The target is the bacterial manganese transport regulator.

Target sequence: MEKPALTDAIQDYLREIYKLGSEEDPVSVTALAKRLGVSPASASAMVKKLAALGLAEHRPYGGVTLTAAGERVALEIIRHHRLLELYLAETLGLDIDDVHDEAERLEHAISEELEAKIDRALGYPTHDPHGDPIPDRDLKWPQSAAAASSRRAKRSPRSFTR

Starting minibinder, the first template: MTPQEQFDQILERAIDLQEEAFDIPEEDNPKLAEAYRIRDEAYTFEAIERLLNGKMTEEDVAKIEAFIDAMEEALQ

Nothing here rests on measurement; every structure and every outcome is a computed prediction.

## Candidate 1: position 45

Phe45, in the binder's third helix, rests against the target's Arg72. What is the predicted binding consequence of Phe45 to Leu?

Result: Decline. The candidate cannot be placed on the target with confidence. A flat ring may cover the long arginine side chain better than leucine does. Phe45 stays.

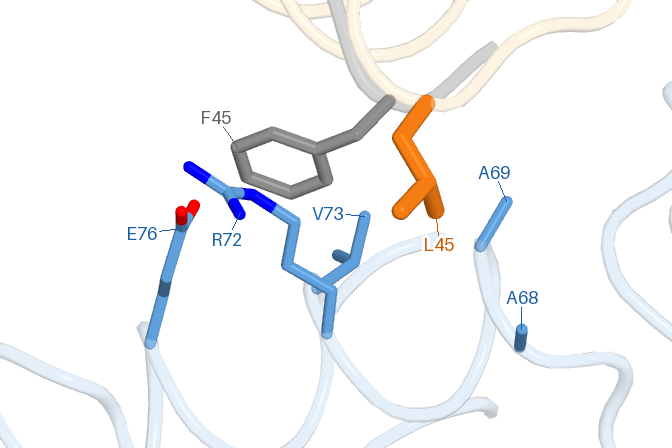
Phe45 to Leu near target Ala69, Arg72 and Val73, with the old side chain gray, the new one orange and target residues blue. In every panel, a dashed line is a polar contact in that particular model; a bond that most other predictions lack is treated as absent in the text.

## Candidate 2: position 49

Binder Glu49, also in the third helix, lies near the like charges of target Glu76 and Glu112. Say we make the replacement Glu49 to Phe: is the prediction gain, loss or no real change?

Result: Loss, and a large one. No reliable binding arrangement emerges. Removing repulsion looks attractive, but a bulky hydrophobic ring may suit these acidic surroundings poorly. The template is unchanged.

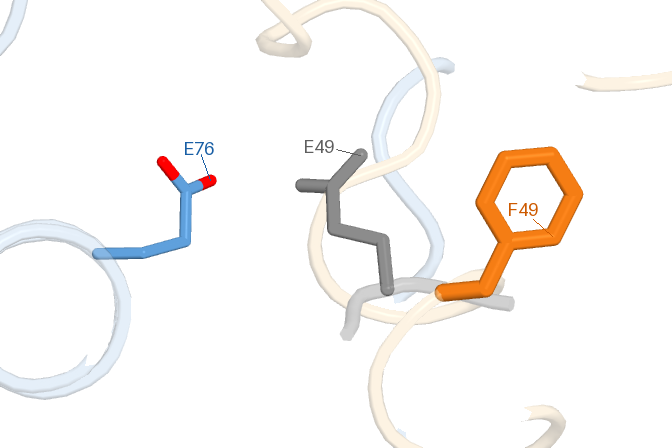
Glu49 to Phe beside target Glu76.

## Candidate 3: position 51

Leu51, in the binder's third helix, meets target Leu53. Do the predictions make Leu51 to Met worth synthesizing for tighter binding?

Result: No, it probably binds worse. Its position on the target is uncertain. Methionine is also hydrophobic, but its flexible, unbranched chain may fit less snugly. Leu51 remains.

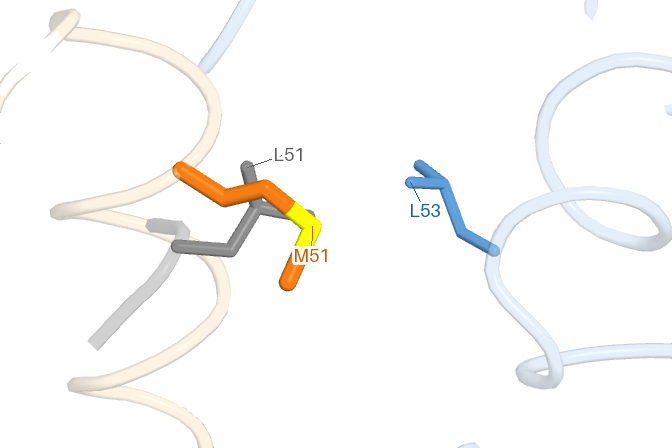
Leu51 to Met beside target Leu53.

## Candidate 4: position 51

Is predicted binding gained or reduced with Leu51 to Ile, at that same binder contact with target Leu53?

Result: Reduced. Again there is no dependable model of the complex. Isoleucine matches leucine in size but branches closer to the backbone. Together with methionine, this suggests that leucine's particular shape matters, and the template keeps it.

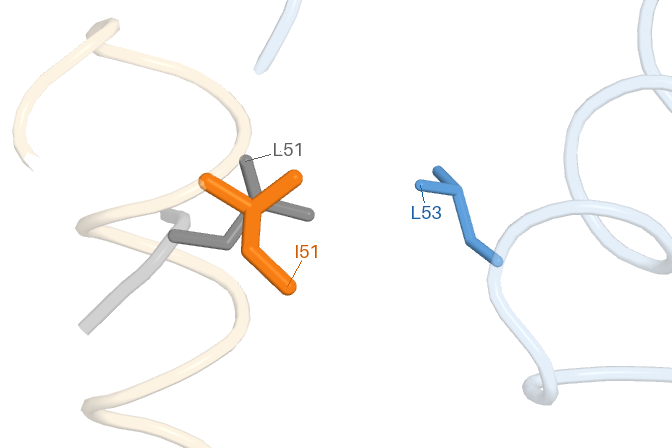
Leu51 to Ile beside target Leu53.

## Candidate 5: position 18

Gln18, in the binder's first helix, only grazes target Ala51 and Ala52. What word describes the predicted effect of Gln18 to Arg on binding?

Result: Decline, a steep one. The candidate finds no convincing placement. Such light contacts do not explain the drop, though a long, positive side chain may be awkward near the alanines and target Arg59. Gln18 stays.

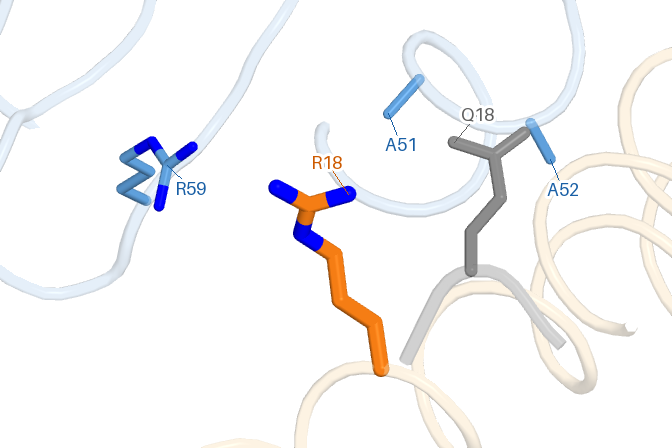
Gln18 to Arg, overlaid on the template's pose, with target Ala51, Ala52 and Arg59.

## Candidate 6: position 19

Glu19, in the binder's first helix, lies against target Lys48 and forms a salt bridge with it. Suppose we introduce Glu19 to Asn: should we expect gain, loss or no real change?

Result: Loss. The modelled docking becomes doubtful. Asparagine is shorter and neutral, so losing the salt bridge is a likely cause. The template keeps Glu19.

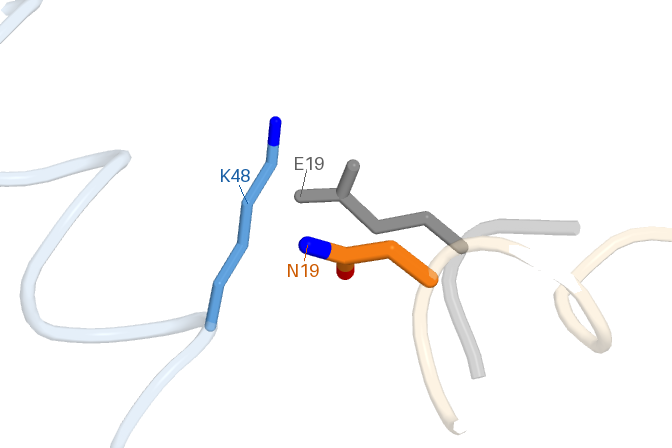
Glu19 to Asn beside target Lys48.

## Candidate 7: position 19

Would Glu19 to Ile, replacing the same binder partner of target Lys48, be worth making for tighter predicted binding?

Result: No, it is expected to bind worse. No trustworthy complex is obtained. Isoleucine could touch the lysine's hydrocarbon stem but, like asparagine, cannot offset its charge. Glu19 remains.

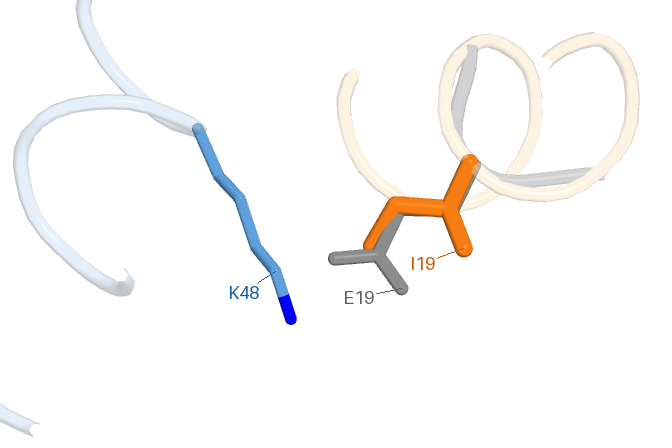
Glu19 to Ile, overlaid on the template's pose, with target Lys48.

## Candidate 8: position 52

Leu52, in the binder's third helix, nestles among target Thr7, Ile10 and Val73. Does Leu52 to Val raise or reduce predicted binding?

Result: It reduces it. Where the candidate sits is unclear. Valine is probably too short to fill this largely hydrophobic patch between target helices. The template stands.

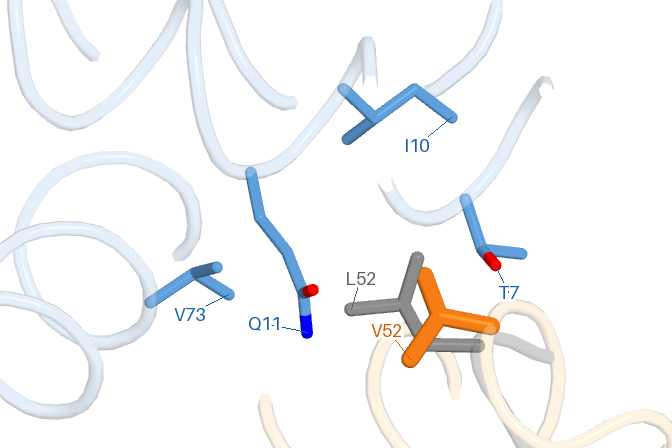
Leu52 to Val, overlaid on the template's pose, with target Thr7, Ile10, Gln11 and Val73.

## Candidate 9: position 7

Phe7, in the binder's first helix, leans on target Leu53. What binding consequence is computed for Phe7 to Met?

Result: None. Methionine only brushes Leu53, yet the candidate fares about as well, suggesting that close contact from this position is not essential. With no advantage to the replacement, Phe7 stays.

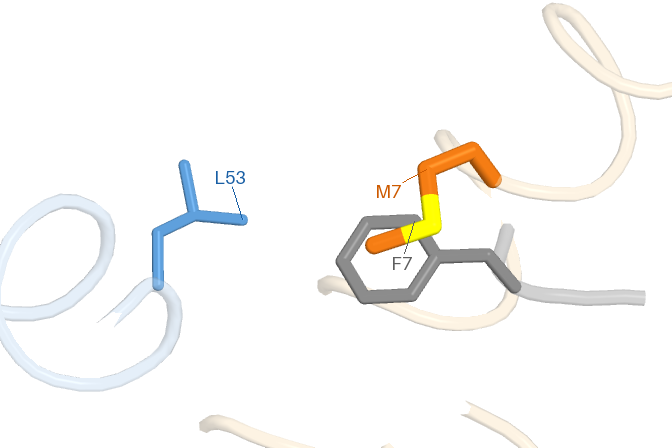
Phe7 to Met beside target Leu53.

## Candidate 10: position 15

Ile15, in the binder's first helix, contacts target Lys49. Say we build in Ile15 to Val: is the forecast gain, loss or no real change?

Result: Gain. Valine meets target Lys48 and Ala52 as well as Lys49, so the smaller side chain may let the helices settle together better. Elsewhere, binder Tyr43 loses its hydrogen bond to the backbone of target Ala52 and its packing with Ala52 and Gly54, apparently an affordable cost. This candidate becomes the template.

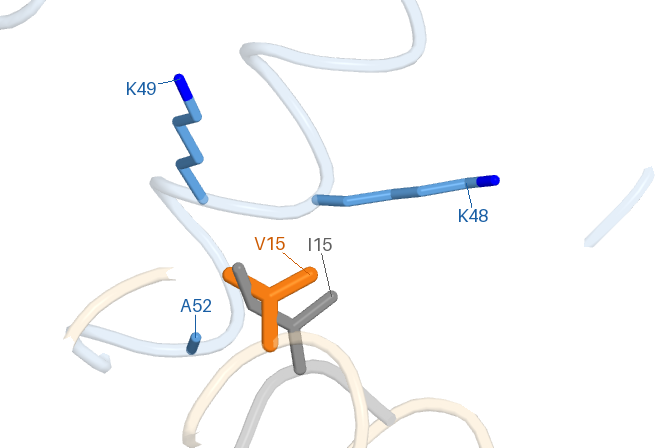
Ile15 to Val with target Lys48, Lys49 and Ala52.

## Candidate 11: position 19

In the new template, binder Glu19 still touches and charge-pairs with target Lys48. Is Glu19 to Tyr worth synthesizing if the goal is tighter predicted binding?

Result: No, weaker binding is expected. Tyrosine keeps the contact with Lys48 but not the salt bridge. With asparagine and isoleucine also falling short, the negative charge appears to be what counts. Glu19 is retained.

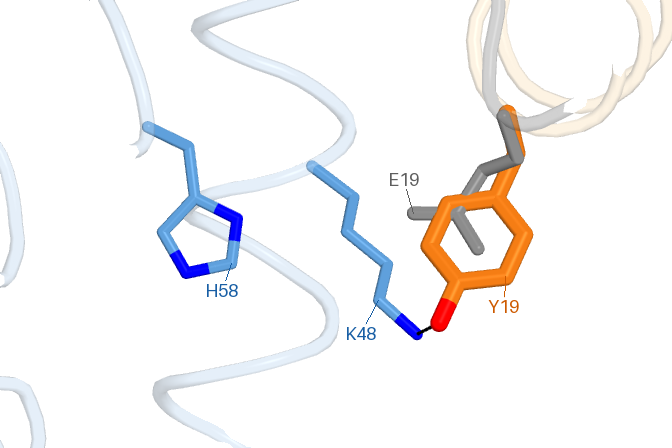
Glu19 to Tyr with target Lys48 and His58.

## Candidate 12: position 49

Binder Glu49 remains close to target Glu76 and Glu112. Is modelled binding gained or reduced with Glu49 to His?

Result: Reduced, sharply. The complex cannot be modelled with any assurance. A polar ring fares badly just as the hydrophobic one does, so ring shape may be the problem, or glutamate may have a role its contacts do not reveal. The template keeps it.

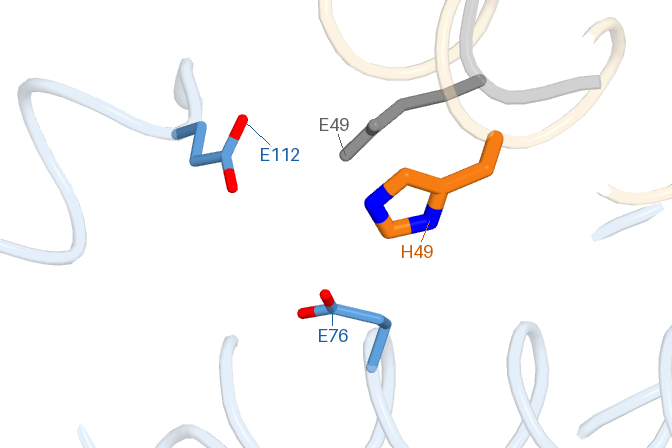
Glu49 to His with target Glu76 and Glu112.

## Candidate 13: position 52

Binder Leu52 now touches target Gln11 along with Thr7, Ile10 and Val73. Which word sums up the predicted binding effect of Leu52 to Gln?

Result: Decline, a large one. No credible docked arrangement appears. Glutamine has the reach that valine lacks but brings a polar amide to a greasy patch. The site seems to need both length and hydrophobicity, and Leu52 stays.

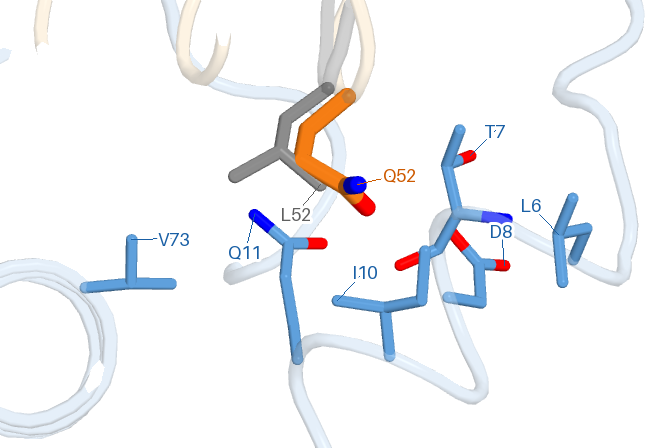
Leu52 to Gln, overlaid on the template's pose, with target residues including Thr7, Ile10, Gln11 and Val73.

## Candidate 14: position 8

Asp8, in the binder's first helix, makes only glancing contact with target Leu6. If we engineer in Asp8 to Glu, is gain, loss or no real change predicted?

Result: Gain. Glutamate lies properly against Leu6. Its extra methylene probably supplies the reach while preserving the charge, and glutamate generally suits helices better than aspartate. The template now carries Glu8 and Val15.

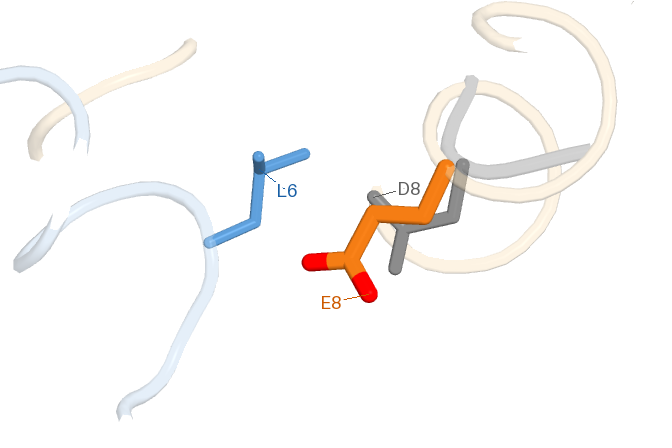
Asp8 to Glu beside target Leu6.

## Candidate 15: position 15

In this template, binder Val15 sits against target Lys48 and Lys49. With Glu8 present, do the predictions recommend synthesizing Val15 to Ile for tighter binding?

Result: No, it probably binds worse. Isoleucine keeps Lys49 but loses Lys48. This mirrors the earlier comparison and supports the idea that its extra carbon hinders a close fit. Val15 stays.

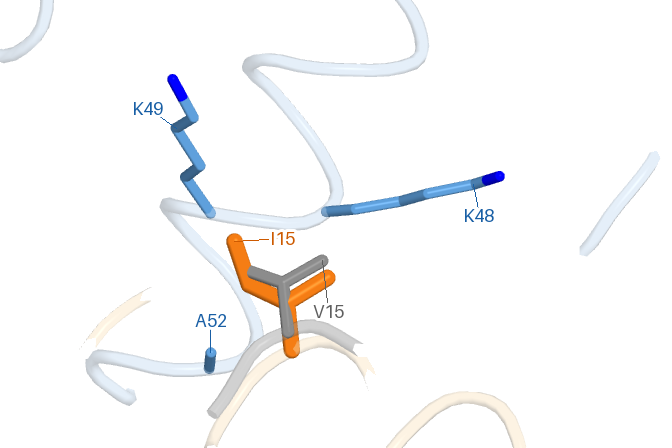
Val15 to Ile with target Lys48, Lys49 and Ala52.

## Candidate 16: position 43

Tyr43, in a binder loop, now rests only on target Leu53. Is predicted binding gained or reduced with Tyr43 to Leu?

Result: Gained. Leucine holds the Leu53 contact, while binder Phe45 newly reaches target Ala69 and binder Ile48 reaches target Leu53. With tyrosine's hydrogen bond already gone, a smaller hydrophobic side chain may let the third helix seat more closely. Leu43 joins the template.

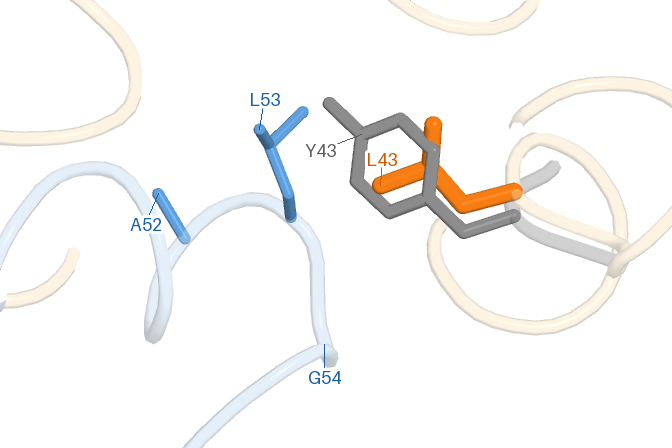
Tyr43 to Leu with target Ala52, Leu53 and Gly54.

## What the target wants

The best design combines Asp8 to Glu, Ile15 to Val and Tyr43 to Leu. It is predicted to bind far better than the start, with a confidently modelled interface.

Final sequence: MTPQEQFEQILERAVDLQEEAFDIPEEDNPKLAEAYRIRDEALTFEAIERLLNGKMTEEDVAKIEAFIDAMEEALQ

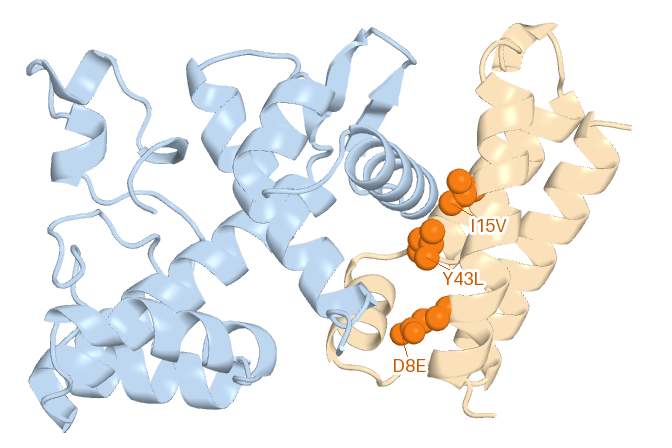
The final complex, with the target pale blue, the binder pale orange and the side chains that differ from the start as orange spheres.

The predictions favor a hydrophobic cluster around target Leu53, formed by binder Phe7, Leu11, Leu43, Ile48 and Leu51. Leucine is preferred at positions 43 and 51, while position 7 tolerates methionine. Nearby, they favor binder Leu52 against target Thr7, Ile10 and Val73, and the ring of binder Phe45 against target Ala69, Arg72 and Val73.

Along the binder's first helix, they favor glutamate at 8 to reach target Leu6, compact valine at 15 against target Lys48 and Lys49, and glutamate at 19 to pair with Lys48. Binder Glu12 also forms a salt bridge with target Lys49, and binder Phe22 meets target Pro60, though neither is tested by replacement.

In the binder, the predictions argue against neutral residues at 19, shorter or polar ones at 52, arginine at 18, and rings at 49, where glutamate outperforms both alternatives despite its like-charged neighbours.